# Designing a nanobody against a GCN5-related N-acetyltransferase

The target is a GCN5-related N-acetyltransferase from Bacillota.

Target sequence: MTDNNNLVFPKLETDRLILKEMLIEDAASIFHIFADEEIMKDYGRFPMKSIEEAESLIAMFDENSKNGKGIRWGILLKEENKIIGTCGYHNWNKRHSRAEIGYELSKDAWRKGYIKEAVKAIIDYGYEIMDLNRIEAVVYPENEASIRSLINHGFMKEGLLEEYAFFRNVYQDLIMFSLLKKNWLKK

Starting nanobody, numbered sequentially along the chain: QVQLVESGGGMVQPGGSLRLSCAASGFTFNKFPMSWVRRAPGKGPEWVSDITRSGKETWYADSVKGRFTISRDNAKNTLYLQMNSLKPEDTALYYCARDFSLFFGGDDHWGQGTQVTVSS

The predicted pose of the binder on its target:
Amino acid sequence: MTDNNNLVFPKLETDRLILKEMLIEDAASIFHIFADEEIMKDYGRFPMKSIEEAESLIAMFDENSKNGKGIRWGILLKEENKIIGTCGYHNWNKRHSRAEIGYELSKDAWRKGYIKEAVKAIIDYGYEIMDLNRIEAVVYPENEASIRSLINHGFMKEGLLEEYAFFRNVYQDLIMFSLLKKNWLKK
Amino acid sequence: QVQLVESGGGMVQPGGSLRLSCAASGFTFNKFPMSWVRRAPGKGPEWVSDITRSGKETWYADSVKGRFTISRDNAKNTLYLQMNSLKPEDTALYYCARDFSLFFGGDDHWGQGTQVTVSS
């Protein structure tokens, strides 16, 4: 993927969405998404309390993209010209051709098929352009919505990662899911 | 490469004070929030305090509110923790951290820590 200042961030387009680079001007939209308690619970983090935190998140995504560690798109709804979520890859291991997927939408945008549309686009990008062999995801066992979403996108459960994360003095389990290229090709 | 180097630890009697410092390099310090985390003997890590990239907003664990003050000097790329009214329970290895990632293991940068020991 891109790893220097001379490359254009890859913009993706779907029927209703544009997947684009997030800029500092997008901080208010990003803050609205990550100030939500339910969304941040999925990451084991507290909701954002200030727009400065959204600015820092955009800076982190930019740093990771420039260093070849991942890529994170803002999900722009064409109809409203508004960022409604983010999606992308992190923990990109080029040696072993794998990356971890993550995504979330603003609550206003739920149950309209936008996340299915966005996730399909970035999975195709991951296998076709990033040359991935394995896309993986980790989720809390109690996060039923994310688990259903992964299964609906063809991910398979691989197992429980006992005490994999530590947050607020509690060791927490995660579940590992994966989608292999050979199984994506069957679709 | 992100580097975080803590200093200012030591031994102090209950009721005493210490000021910890953390020198940051290898990234644009003023773009990121920073944290102090501590690890008491035989225990897991405990969050102590957070500060925003500008320094305008701070947060503290209940166990240290009113006694500890986090601050930063963005011109010097330095994070601070002023610790007052120290108690034996504050004995721990104190880490400076840039731990802001949404992703498990994605942006977890910690220093090597500085030891604080509070005993009579």
């Amino acid at each position: 993927m891109t790893d220097n200042n001379n490359l254009v961030f890859p913009k993706l387009e779907t029927d209703r969405l544009i997947l684009k680079e997030m800029l500092i001007e997008d901080a208010a939209s990003i803050f609205h998404i990550f100030a939500d308690e339910e969304i941040m619970k999925d990451y084991g983090r507290f909701p954002m309390k200030s727009i400065e935190e959204a600015e820092s998140l955009i800076a982190m995504f930019d740093e990771n993209s420039k260093n070849g560690k991942g890529i994170r798109w803002g999900i722009l709804l064409k109809e409203e010209n508004k960022i409604i979520g983010t999606c992308g890859y992190h923990n990109w291991n080029k040696r072993h051709s794998r990356a971890e997927i993550g995504y979330e939408l603003s609550k206003d945008a739920w149950r309209k098929g936008y996340i299915k549309e966005a996730v399909k686009a970035i999975i195709d990008y991951g296998y076709e352009i990033m040359d991935l062999n394995r896309i993986e995801a980790v989720v809390y066992p109690e996060n039923e919505a994310s688990i259903r979403s992964l299964i609906n996108h063809g991910f398979m459960k691989e197992g429980l990662l006992e005490e994999y994360a530590f947050f607020r003095n509690v060791y927490q389990d995660l579940i590992m899911f994966s989608l292999l290229k050979k199984n994506w090709l069957k679709k | 490469q992100v580097q975080l180097v803590e200093s200012g630890g030591g031994m102090v009697q209950p009721g005493g004070s210490l000021r910890l410092s953390c020198a940051a390099s290898g990234f644009t310090f003023n773009k990121f929030p920073m944290s102090w985390v501590r690890r008491a003997p035989g225990k897991g890590p405990e969050w102590v305090s957070d500060i925003t990239r500008s320094g305008k907003e701070t947060w503290y664990a209940d166990s240290v509110k009113g006694r500890f003050t986090i601050s930063r000097d963005n011109a010097k790329n330095t994070l601070y923790l002023q610790m007052n009214s120290l108690k034996p329970e504050d004995t721990a290895l104190y880490y400076c951290a840039r731990d802001f990632s949404l992703f498990f293991g994605g942006d977890d940068h910690w220093g090597q820590g500085t030891q604080v020991t509070v005993s009579s």

All structures and effects on binding described here are computed predictions, not laboratory measurements.

## 1. What do E57N and F100Y do to the starting design?

Predicted affinity is lower, so the starting design remains the template, the best design so far. In CDR3, F100 lies against target S56 and L57, whereas the more polar tyrosine meets target M60 instead. CDR2 position 57 only grazes the target with either side chain.

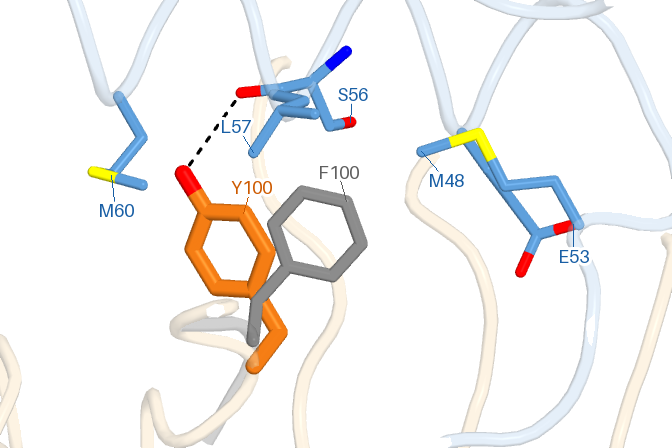
F100Y near target S56, L57 and M60, with the old side chain gray, the new one orange and target residues blue. In every panel, a dashed line is a polar contact in that particular model; a bond that most other predictions lack is treated as absent in the text.

## 2. How do D99R, S101Q, F103L and G106Y fare together?

They bring a large predicted loss. The nanobody shifts, and position 101 loses its backbone hydrogen bond to target R45. Position 103 leaves target F61, R72 and H90 for F34, Y43 and E104. R99 reaches target F167, but Y106 finds no stable partner. Rewriting this much of CDR3 may disturb how the loop sits.

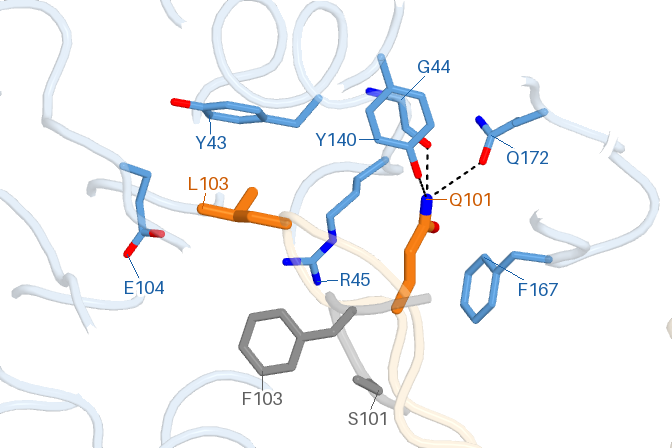
F103L and S101Q near target Y43, R45 and F167, with the old binder laid onto the new pose.

## 3. What happens when F103L is paired with T52V?

This variant is predicted to bind better and becomes the template. In CDR2, valine rests against target E52, where threonine made a hydrogen bond, and binder E57 gains a hydrogen bond to target S50. L103 trades target F61, R72 and H90 for Y43 and Y140, whose rings plausibly suit leucine. Neither mutation can take sole credit.

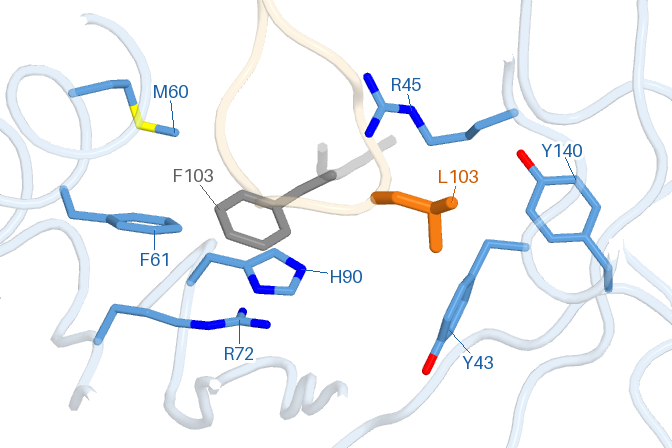
F103L among target Y43, F61, H90 and Y140.

## 4. What follows from R53Y, L102I, L103F and F104P?

Predicted affinity is higher, and all four carry forward, including the return to F103. In CDR2, Y53 replaces a salt bridge to target E55 with a hydrogen bond and packs against E52 and E55.

The pose shifts and CDR3 residues exchange roles. I102 leaves target A165 for the hydrophobic patch of F34, L57 and F61, which binder F104 held in the previous template. P104 settles against target Y43, V138 and L174, and F103 against M60, F61 and H90. The loop may now match these largely nonpolar surfaces better.

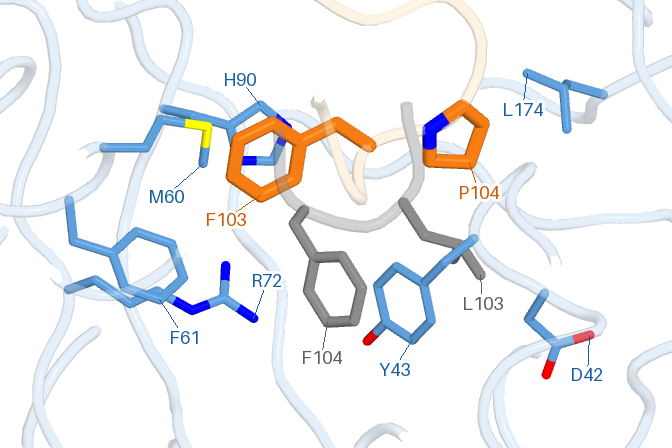
F104P and L103F near target Y43, F61, H90 and L174, with the old binder laid onto the new pose.

## 5. How does the template respond to Y53K, F100V, F103G and D107E?

The variant is predicted to bind worse. K53 forms a salt bridge with target E55, but CDR3 gives up two aromatic rings. V100 meets target M60 in place of R45, E53, S56 and L57, and G103 has no side chain to cover target M60, F61 and H90. E107 only brushes target N91. The lost packing probably outweighs the new charge pair.

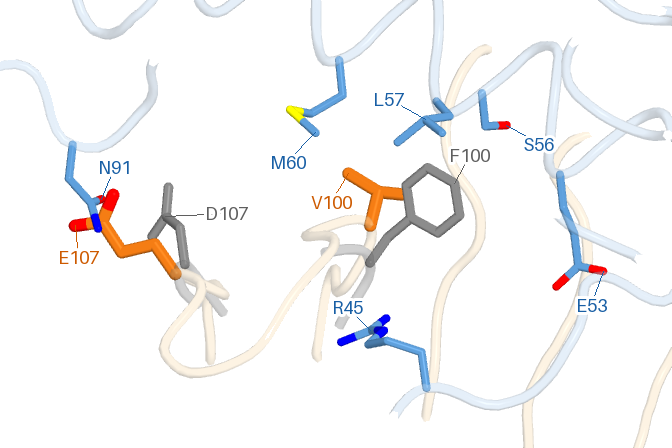
F100V and D107E with target S56, L57, M60 and N91.

## 6. What is the effect of F32I with S54G?

Predicted affinity is far lower. In CDR1, F32 spans target A59, M60 and E63, while isoleucine keeps just M60. In CDR2, G54 loses both the side-chain and backbone hydrogen bonds that serine made to target E52. Both mutations reduce contact with the same target helix, so either could be responsible.

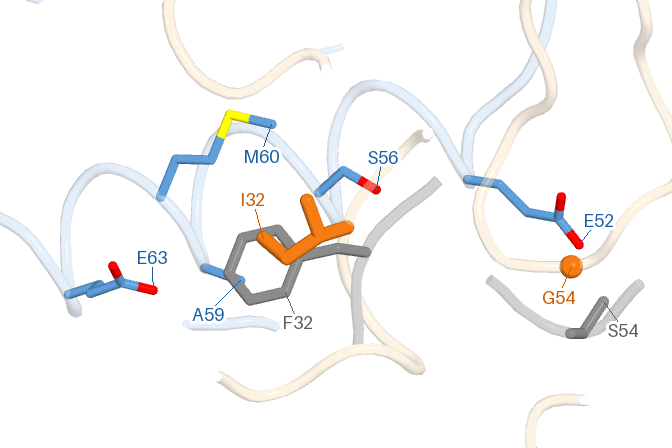
F32I and S54G beside target E52, A59, M60 and E63.

## 7. Where do V52S, Y53R, S101P and D107E lead?

They lead to a large predicted loss. R53 makes a salt bridge with target E55, and P101 adds a backbone hydrogen bond to target R45 and packing against M60. However, S52 hardly reaches target E52, binder E57 loses its bond to target S50, and position 107 remains unengaged. A loosened CDR2 may cost more than the new contacts return.

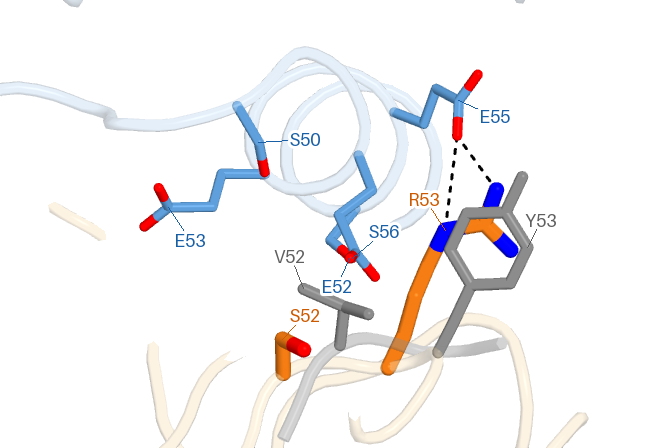
Y53R and V52S near target S50, E52 and E55.

## 8. What about K31H, Y53R, S54H and P104M?

This variant is predicted to bind far worse. In the template, K31 hydrogen-bonds through the backbone with target S56, Y53 and S54 bond to target E55 and E52, and P104 lies against target Y43, V138 and L174. The variant cannot be placed reliably on the target, so its contacts offer no explanation.

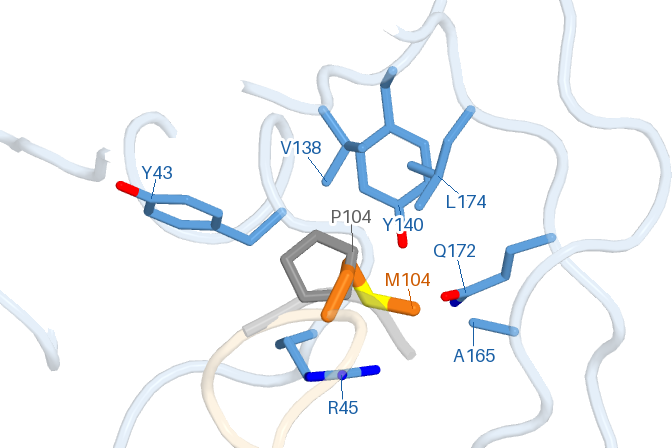
P104M with target Y43, V138 and L174.

## 9. How do S54H and F103L work as a pair?

Predicted affinity is much lower. H54 still hydrogen-bonds to target E52 but lacks serine's backbone bond. The pose shifts, L103 moves from target M60, F61 and H90 to M48 and L57, and binder I102 loses target F34. F103L was part of a predicted gain in variant 3, so the cause may be the bulkier histidine or the changed loop around the leucine.

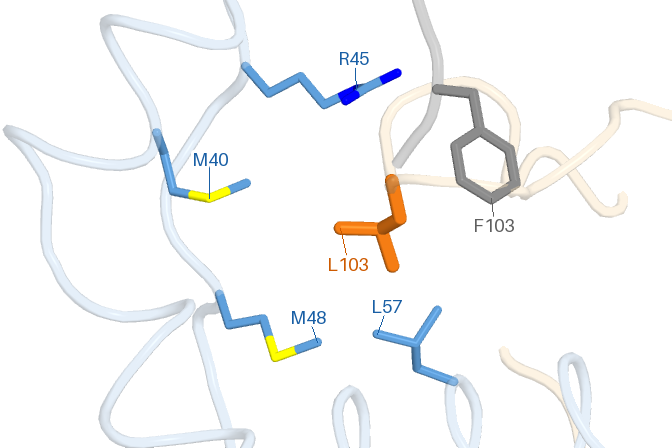
F103L near target M48 and L57, with the old binder laid onto the new pose.

## 10. What comes of V52S, E57N, S101T and F103H?

The result is a large predicted loss. S52 hydrogen-bonds to target E52 where valine packed, N57 gives up the bond to target S50, and T101 only skims the surface. H103 bonds to target H90 but no longer covers M60 and F61. The new polar contacts seem a poor exchange for that nonpolar packing.

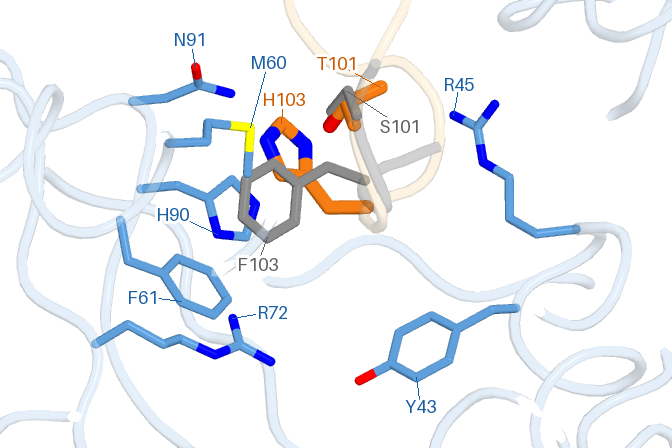
F103H and S101T among target R45, M60, F61 and H90.

## 11. What do F100L, S101G, I102L and F103G change?

Predicted affinity is lower. L100 keeps target S56 and L57 and adds M60, while position 101 stays marginal. L102 retains target L57 but exchanges F34 and F61 for R45 and M60, and G103 makes no lasting contact. Neither 102 nor 103 now covers target F61, which may contribute.

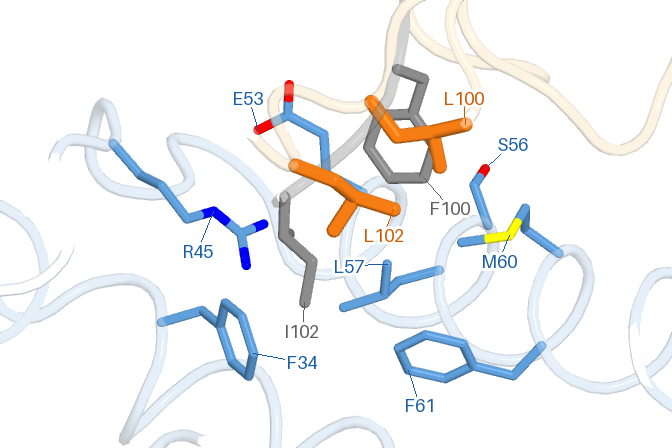
I102L and F100L near target F34, L57, M60 and F61.

## 12. How does a variant with V52I, F100L, I102L and G105T compare?

It is predicted to bind worse than the template. Where glycine offered almost nothing, T105 hydrogen-bonds to target N91 and E100 and packs against V138 and Y164. I52 meets target E52 as valine did. Yet L100 loses target R45, E53 and L57, L102 swaps target F61 for Y43, and binder E57 loses its bond to target S50. These losses may mask a useful threonine.

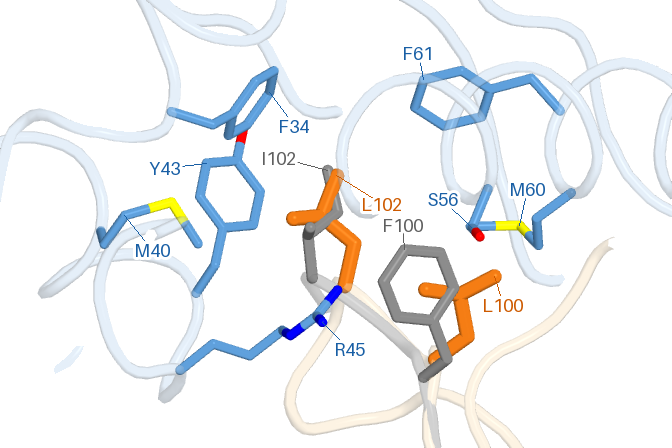
I102L and F100L with target F34, Y43, S56 and M60.

## 13. What results from F32R, S54N, K56R and E57Y?

The outcome is a predicted loss. R32 and R56 form salt bridges with target E63 and E52 respectively, but the pose shifts and binder R98 loses its own bridge to E63. N54 lacks serine's bonds to target E52, and Y57 leans on target S50 without bonding. Adding positive charge opposite this acidic helix apparently does not make up for the displaced contacts.

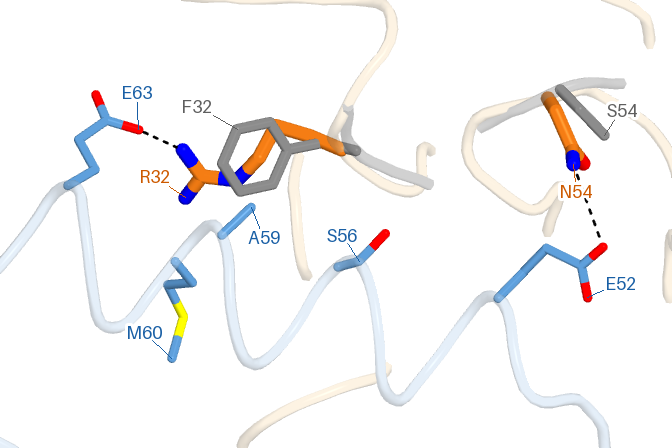
F32R and S54N beside target E52, M60 and E63.

## 14. What happens with Y53K, F100L, S101P and F103G?

Predicted affinity is about unchanged, and the template stays. K53 pairs with target E55, and L100 lies against target S56, L57 and M60. G103 loses the ring's packing, and binder I102 leaves its hydrophobic patch. However, P101 now contacts target F34, M40, R45, M48 and L57, and binder D99 forms a salt bridge with R45. These contacts may compensate, since both earlier G103 variants lacked the proline and were predicted losses.

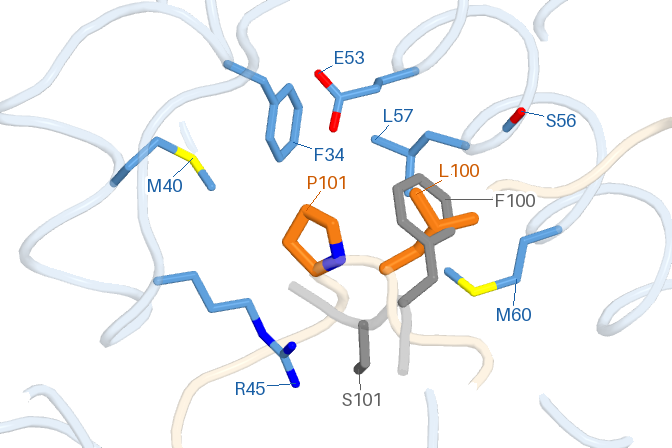
F100L and S101P among target F34, M40, R45 and L57.

## 15. What do P33L, Y53H, G105T and D107E bring?

They bring a predicted gain, and the variant becomes the template. In CDR1, L33 packs against target E53 and makes a backbone hydrogen bond to S56, perhaps helped by the amide hydrogen that proline lacks. H53 keeps a hydrogen bond to target E55 and adds bonding to E52.

In CDR3, T105 bonds to target N91 and E100 and rests against V138 and Y164, while the longer E107 reaches target K69 for a salt bridge. The pose shifts, and binder F100 loses target E53, S56 and L57. G105T and D107E also appeared in predicted losses, so the benefit seems to depend on the combination.

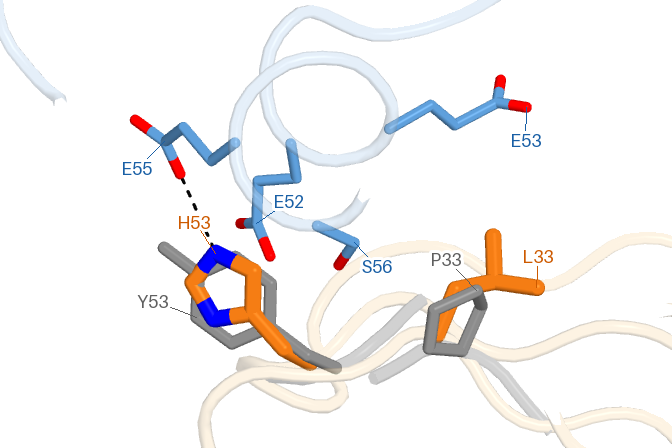
Y53H and P33L near target E52, E53, E55 and S56.

## Which design is best overall?

Variant 15 is predicted to bind far better than the start, with a confidently modelled interface. It carries P33L, T52V, R53H, L102I, F104P, G105T and D107E.

Final sequence: QVQLVESGGGMVQPGGSLRLSCAASGFTFNKFLMSWVRRAPGKGPEWVSDIVHSGKETWYADSVKGRFTISRDNAKNTLYLQMNSLKPEDTALYYCARDFSIFPTGEDHWGQGTQVTVSS

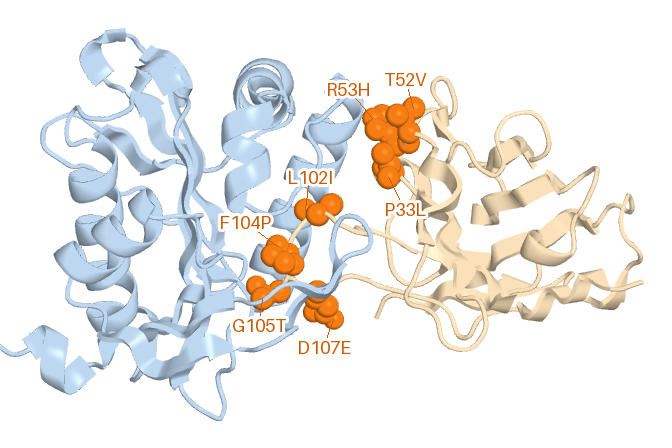
The final complex, with the target pale blue, the binder pale orange and side chains that differ from the start as orange spheres.

## What does this target want from a binder?

Along the target helix from E52 to E63, the predictions favor hydrogen-bonding side chains at binder positions 53 and 54, supported by nonpolar F32, L33 and V52. Binder E57 bonds to target S50 at one end, and R98 pairs with target E63 at the other.

In CDR3, they favor an aromatic ring at 103 against target M60 and F61, flanked by isoleucine at 102 and proline at 104. Threonine at 105 suits the mixed surface of target N91, E100, V138 and Y164, and glutamate at 107 complements target K69.

The predictions argue against replacing binder S54 or F32, putting serine at 52, or removing the ring at 103 without compensating packing. Neither replacing F100 nor adding lysine or arginine opposite the acidic helix ever accompanies a predicted gain. Because every variant combines mutations, these preferences are inferences that depend on the surrounding loops.